User: The target is a DUF6894 domain-containing protein from Methylobacteriaceae.

Target sequence: MPHYFFDVHDGVQILDDVGQPFPDIATAKVEAMRIAAGFVCRPSHADEGGAVVIAIRDAPDSVLATVRLGFVVEC

Starting nanobody, numbered sequentially: QVQLQESGGGLVQAGGSLRLTCALSERSLLRYSMGWFRQPPGKEREFVASLSLYLGIAHYTDSVKGRFTISRDNAENTLYLQMNSLKTEDTAVYYCAAKLGNSRLTVENLDYWGQGTQVTVSS

A model of the two together, with the target as the first chain:
């Protein structure tokens, strides 16, 4: 199975040098969505909203896709 | 700045159990790969267990596999090591450690260390 790496950008760059196997990029994208949801659901985002970008790589310089998840709080 | 504080060490008889706790001063464990290391008397600090950042995949040194369980509670900002079927060979100072990002942890690549908690297993 191909290995994919998930770098997180949430104001800080959080690199993945372990990686995980997935059958294809489509399943890796679903996992990136789950990772992104975990990062945006933090107490510091409760008042203003938040955003995170997940870069999906299969090699050090090969970004296959990015997932951006954001939300806003409207009152 | 990250500070780590271990607790839960003590004296236990062989075959017994202990649960170590590591509290993280930062708000989010989500940024860190975390693990447990130990230093037996007169020996170098050695890897015990680690927990990967995203999927929570645990890795263990062979001598503790099946007996120790690493876990974390993101809501409590806490890392645990459940130690069952303890042996006298498990006697050591146990350290919690953390590294920013998703990384395989070694003694040489950690960013933060706790002060350690003594575990003593008597026969």
């Amino acid at each position: 199975m191909p290995h994919y790496f998930f770098d997180v950008h949430d104001g800080v760059q959080i690199l993945d040098d372990v990686g995980q196997p997935f059958p294809d990029i489509a399943t890796a994208k679903v996992e990136a969505m789950r990772i992104a949801a975990g990062f945006v659901c933090r107490p510091s985002h409760a008042d203003e909203g938040g955003a995170v970008v997940i870069a999906i790589r299969d090699a050090p310089d090969s970004v296959l896709a990015t997932v951006r998840l954001g939300f806003v709080v409207e009152c | 700045q990250v500070q780590l504080q271990e607790s839960g060490g003590g004296l236990v008889q062989a075959g017994g159990s202990l649960r170590l706790t590591c509290a993280l001063s930062e708000r989010s464990l989500l940024r860190y790969s975390m693990g447990w290391f130990r230093q037996p008397p007169g020996k170098e600090r050695e890897f015990v267990a680690s927990l990967s950042l995203y999927l929570g995949i645990a890795h263990y040194t062979d001598s503790v596999k099946g007996r120790f369980t690493i876990s974390r509670d993101n809501a409590e900002n806490t890392l645990y090591l459940q130690m069952n079927s303890l042996k006298t060979e498990d006697t050591a100072v146990y350290y919690c450690a953390a590294k920013l990002g998703n990384s395989r942890l070694t003694v040489e690549n950690l960013d933060y260390w706790g002060q350690g908690t003594q575990v003593t297993v008597s026969s």

Expert: All structures and binding effects here are computed predictions, not laboratory measurements.

User: True or false: Tyr54 to Phe, in the binder's CDR2, weakens binding.

Expert: False, predicted binding is stronger. Tyr54 hydrogen-bonds to the backbone of target Phe6 and rests against Val8, Asp16, Ile35 and Phe39. Phenylalanine gives up that bond, keeps the other contacts and packs against Phe6, while binder Leu100 gains target Val12. This largely hydrophobic patch between strand and helix seems to suit a plain ring. The variant becomes the parent sequence.

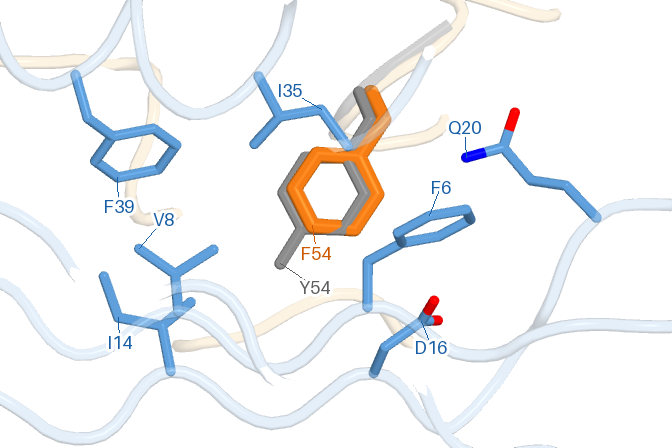
Tyr54 to Phe, with the old side chain gray, the new one orange and target residues, including Phe6, Ile35 and Phe39, blue. In every panel, a dashed line is a polar contact in that particular model; the description keeps to bonds found in a majority of the models.

User: With Ser28 to Arg in CDR1 and Asn102 to Asp in CDR3, would the binder hold on more firmly?

Expert: No, far less firmly in the prediction, which finds no reliable pose. Asn102 pairs its backbone with target Leu15 and Asp17 and hydrogen-bonds to Asp16, while Ser28 grazes target Arg42. Both edits bring like charges near each other, so either could be responsible.

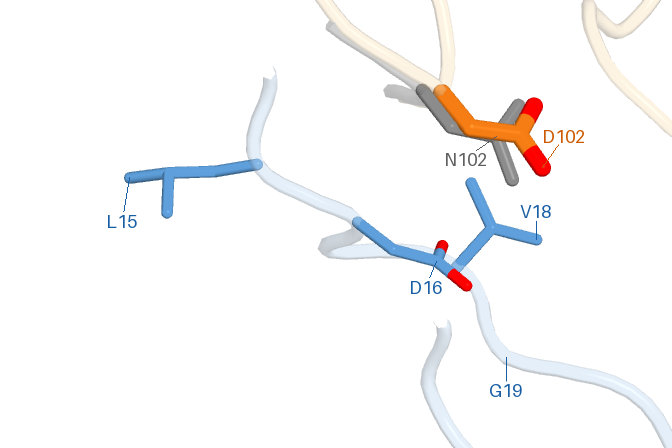
Asn102 to Asp, overlaid on the parent's pose near target Leu15 and Asp16.

User: Is binding better or worse after Leu30 to Gln in CDR1 and Phe54 to Asn?

Expert: Worse, as modelled. Gln30 still meets target Phe39, but Asn54 retains only Ile35 of the ring's partners. A small polar group probably covers that patch poorly, though the edits aren't separated.

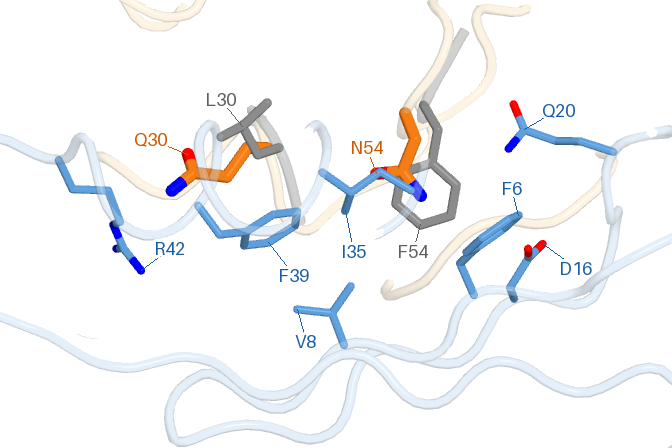
Phe54 to Asn and Leu30 to Gln, near target Val8, Ile35 and Phe39.

User: Is the Leu30 to Val variant going to bind worse?

Expert: No, about equally in the prediction. Valine keeps target Phe39 and adds Arg42, so a smaller hydrophobic side chain appears adequate. The parent sequence keeps leucine.

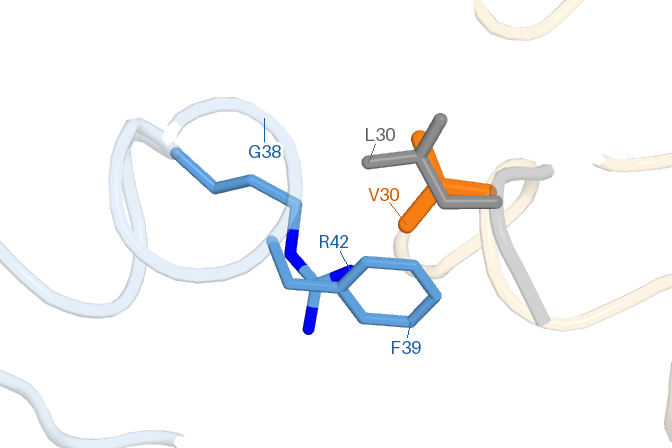
Leu30 to Val, beside target Gly38, Phe39 and Arg42.

User: True or false: Ser28 to Asn, with Leu53 to Gly in CDR2, weakens binding.

Expert: False, computed binding improves, and both edits carry forward. Asn28 lies against target Arg42, which serine only grazed, while Gly53 loses leucine's faint contact with target Ile14. Binder Arg31 no longer sits near Arg42, perhaps easing repulsion, although binder Asn102 and Arg104 lose target Val18. Neither edit can be credited alone.

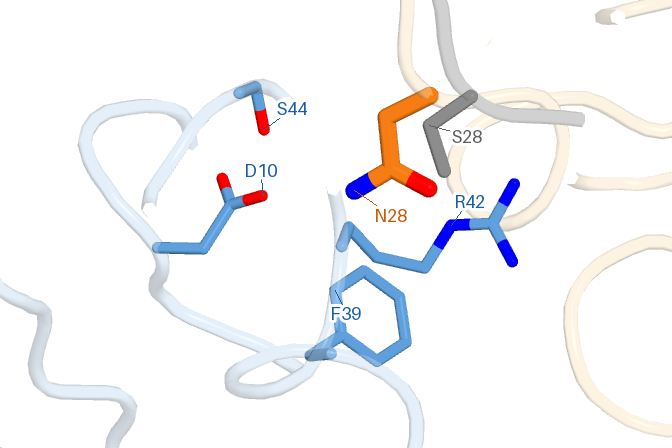
Ser28 to Asn, near target Phe39 and Arg42.

User: Would Leu30 to Trp give a firmer hold?

Expert: No, a looser one is predicted. Tryptophan keeps leucine's contacts with target Gly38 and Phe39 and adds Arg42. The contacts don't explain the decline; the ring may be too bulky beside this helix.

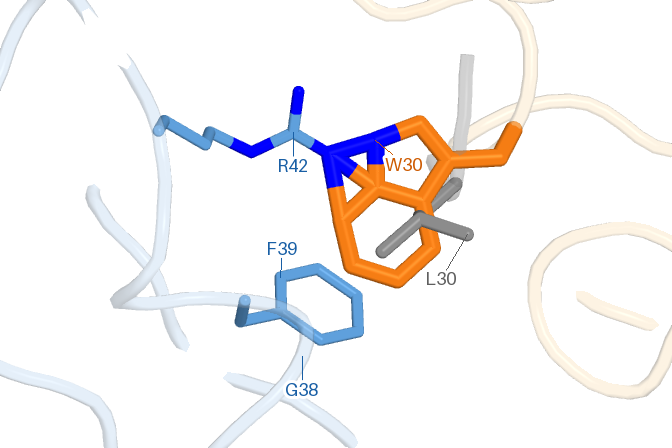
Leu30 to Trp, beside target Gly38, Phe39 and Arg42.

User: Better or worse after Phe54 to Tyr, Asn102 to Ser and Ser103 to Arg?

Expert: Neither, it should be similar, so the parent sequence stands. Tyr54 hydrogen-bonds to target Asp10 but leaves Phe6, Asp16 and Phe39. Ser102 keeps the backbone pairing but loses the hydrogen bond to target Asp16. Arg103 replaces serine's hydrogen bond to target Asp17 with a salt bridge. Gains and losses may cancel.

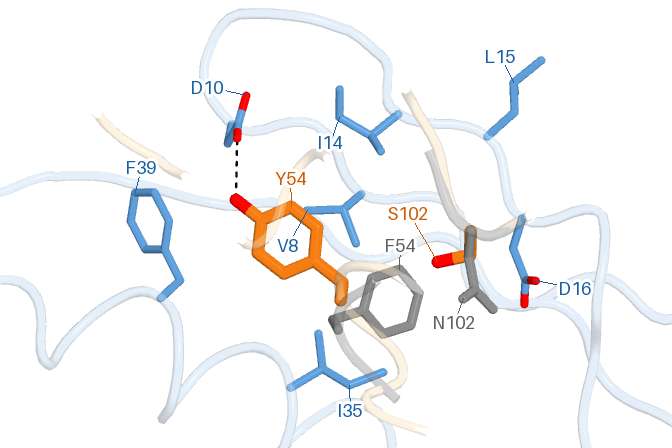
Phe54 to Tyr and Asn102 to Ser, near target Asp10, Leu15 and Asp16.

User: Will Arg31 to Tyr in CDR1, with Gly101 to Leu in CDR3, bind worse?

Expert: Yes, far worse by prediction, with no dependable pose. In the parent sequence, Arg31 forms a salt bridge with target Asp10 and lies along Val12 and Ile14, while Gly101 brushes Ile14 and Leu15. Losing the charge or crowding the loop could each matter.

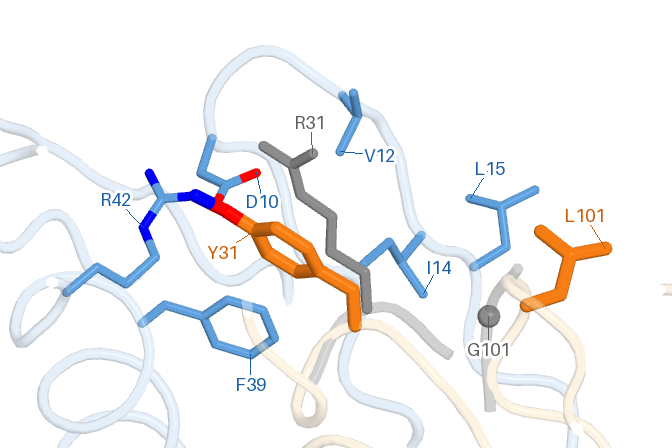
Arg31 to Tyr and Gly101 to Leu, near target Asp10, Ile14 and Leu15.

User: True or false: Arg31 to Tyr alone weakens binding.

Expert: True, predicted binding falls sharply. Tyrosine hydrogen-bonds to target Asp10 and Arg42 and touches Ile14 and Phe39, but the salt bridge and Val12 contact disappear. Neutral hydrogen bonds apparently cannot replace arginine's charge pairing.

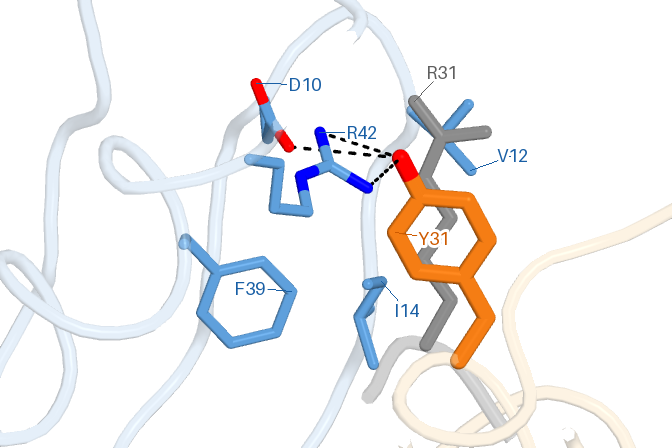
Arg31 to Tyr, near target Asp10, Val12 and Arg42.

User: Would Ser103 to Leu and Leu110 to Ala, both in CDR3, tighten the hold?

Expert: Yes, in the model, and both join the parent sequence. Leu103 loses serine's hydrogen bond to target Asp17 and only skims Asp17 and Val18. Position 110 has no steady target contact either way, while binder Leu55 gains target Val18. These contacts don't readily explain the improvement.

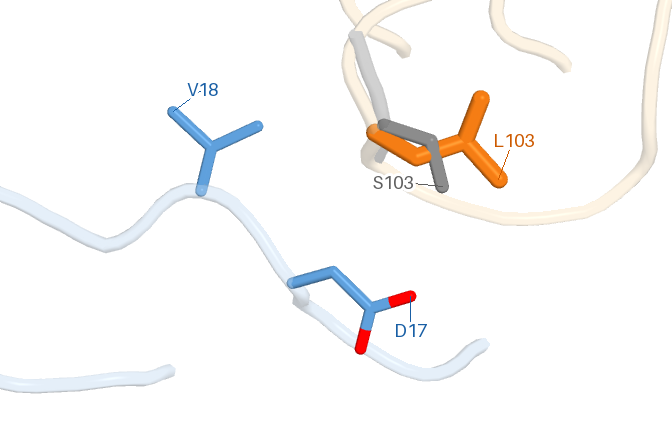
Ser103 to Leu, beside target Asp17 and Val18.

User: Better or worse after Ser52 to Ala and Leu55 to Ser in CDR2, plus Leu100 to Arg in CDR3?

Expert: Better, as predicted, and all are kept. Arg100 settles against target Val12, which leucine was only brushing. Ser55 largely gives up leucine's packing on target Val18 and Gln20, and position 52 grazes Val18 either way. Arginine may suit this acidic loop, but it forms no salt bridge and no edit is isolated.

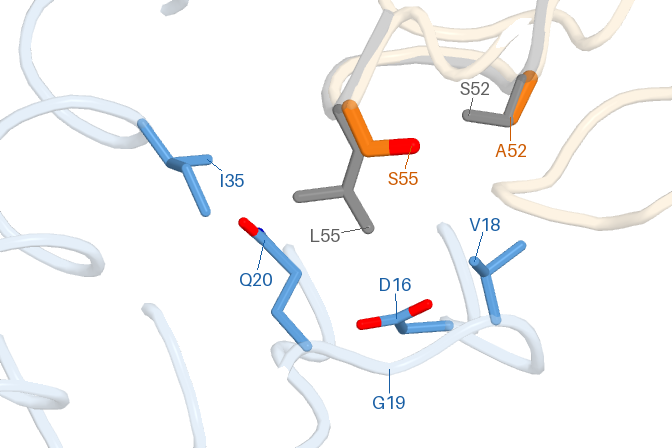
Leu55 to Ser and Ser52 to Ala, near target Val18 and Gln20.

User: Is Leu30 to Val with Gly101 to Glu going to bind worse?

Expert: Yes, much worse computationally, and no trustworthy pose emerges. Val30 was tolerated in an earlier round, so suspicion falls on Glu101. It adds bulk where glycine skims target Ile14 and Leu15, and negative charge near an acidic loop.

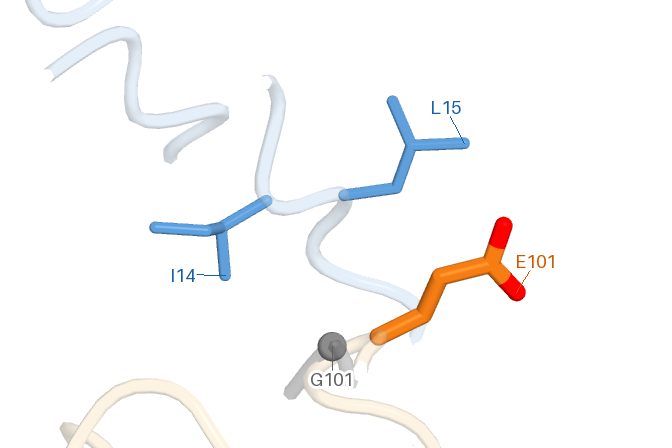
Gly101 to Glu, overlaid on the parent's pose beside target Ile14 and Leu15.

User: True or false: Leu30 to Gln with Arg31 to Tyr weakens binding.

Expert: True, the predicted drop is large. Gln30 keeps target Phe39 but loses Gly38, and binder Arg100 loses target Val12. Tyr31 again trades the Asp10 salt bridge for hydrogen bonds, which probably accounts for much of the decline, given its effect alone.

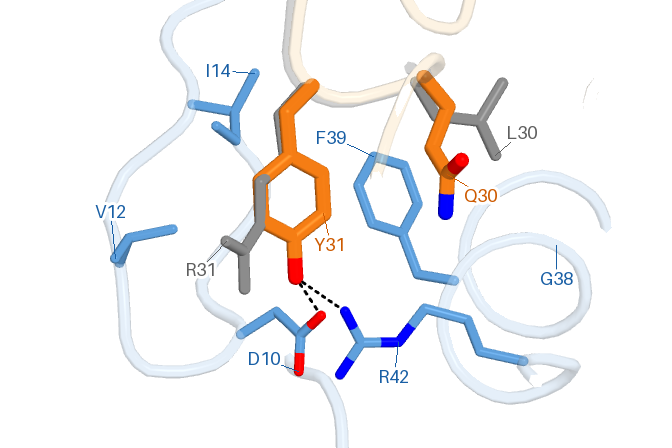
Arg31 to Tyr and Leu30 to Gln, near target Asp10, Gly38 and Phe39.

User: Would Leu30 to Tyr with Arg31 to Asn hold more firmly?

Expert: No, the expected hold is far weaker. Tyr30 loses target Gly38 and hardly reaches Phe39. Asn31 keeps only target Ile14, and binder Arg100 again loses Val12. Both hydrophobic packing and charge pairing shrink, so either edit may contribute.

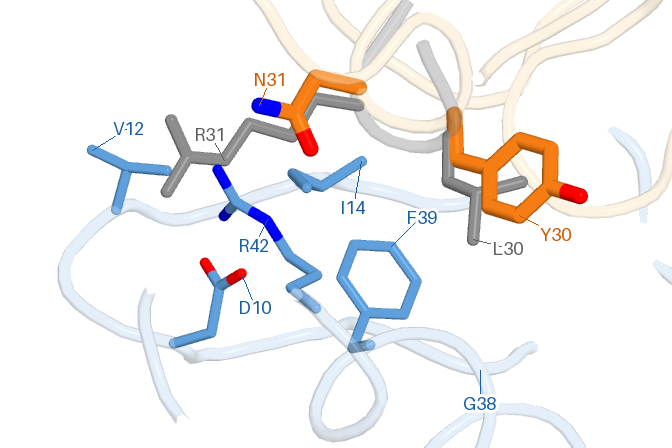
Arg31 to Asn and Leu30 to Tyr, near target Asp10, Ile14 and Phe39.

User: Better or worse after Arg31 to Lys, Gly53 to Val and Phe54 to Tyr?

Expert: Far worse in the prediction, with no credible pose. Lysine keeps the charge but may not reproduce arginine's reach to target Asp10. Valine could strain CDR2 where glycine makes no steady contact, and tyrosine returns a hydroxyl to the hydrophobic patch. Their effects can't be separated.

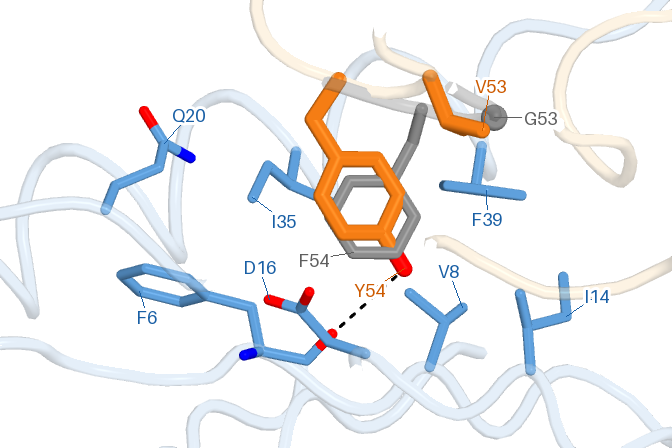
Phe54 to Tyr and Gly53 to Val, near target Phe6, Ile14 and Phe39.

User: Will Leu30 to Val, with Ser55 to Leu and Ile57 to Ser in CDR2, bind worse?

Expert: Yes, modelled binding is much worse. Val30 keeps target Phe39 but loses Gly38, Leu55 regains Gln20, and Ser57 loses isoleucine's light touch on target Val18 and Gly19. Such small shifts don't explain so large a drop. Val30 and Leu55 were each tolerated before, which tentatively implicates Ser57.

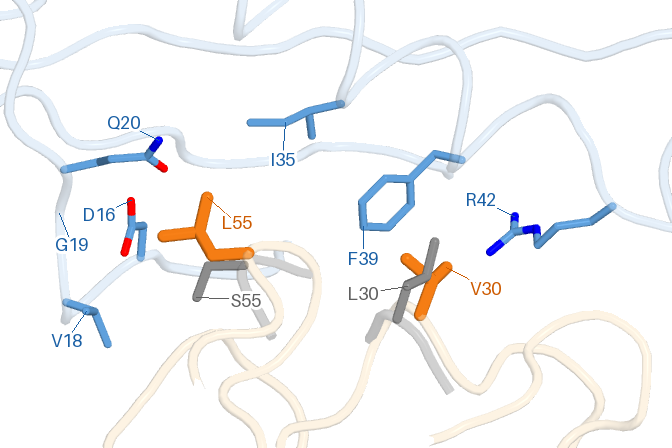
Ser55 to Leu and Leu30 to Val, near target Gln20 and Phe39.

User: Which design comes out best, and what does this target want?

Expert: The best is the parent sequence from round eleven, predicted to bind far better than the start, with a confidently modelled interface. It carries Asn28, Ala52, Gly53, Phe54, Ser55, Arg100, Leu103 and Ala110.

Final sequence: QVQLQESGGGLVQAGGSLRLTCALSERNLLRYSMGWFRQPPGKEREFVASLAGFSGIAHYTDSVKGRFTISRDNAENTLYLQMNSLKTEDTAVYYCAAKRGNLRLTVENADYWGQGTQVTVSS

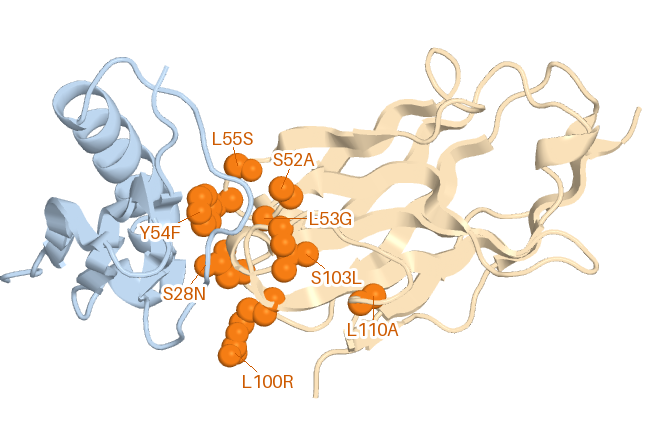
The final complex, with the target pale blue, the binder pale orange and side chains that differ from the start as orange spheres.

The predictions favor phenylalanine at binder position 54, covering target Phe6, Val8, Ile14, Asp16, Ile35 and Phe39, and arginine at 31, paired with target Asp10. Position 30 suits a modest hydrophobic side chain, such as leucine, against the target helix. Binder Asn102 holds the target's Leu15 to Asp17 loop through backbone and side-chain hydrogen bonds. Binder Asn28 on target Arg42 and Arg100 on target Val12 complete the interface, though neither is tested alone.

The predictions disfavor replacing Arg31 or putting a large ring at 30. Less certainly, since these come in combinations, they argue against a small polar residue at 54, a larger residue in place of Gly101, serine at 57 and negative charge facing the target's acidic loop.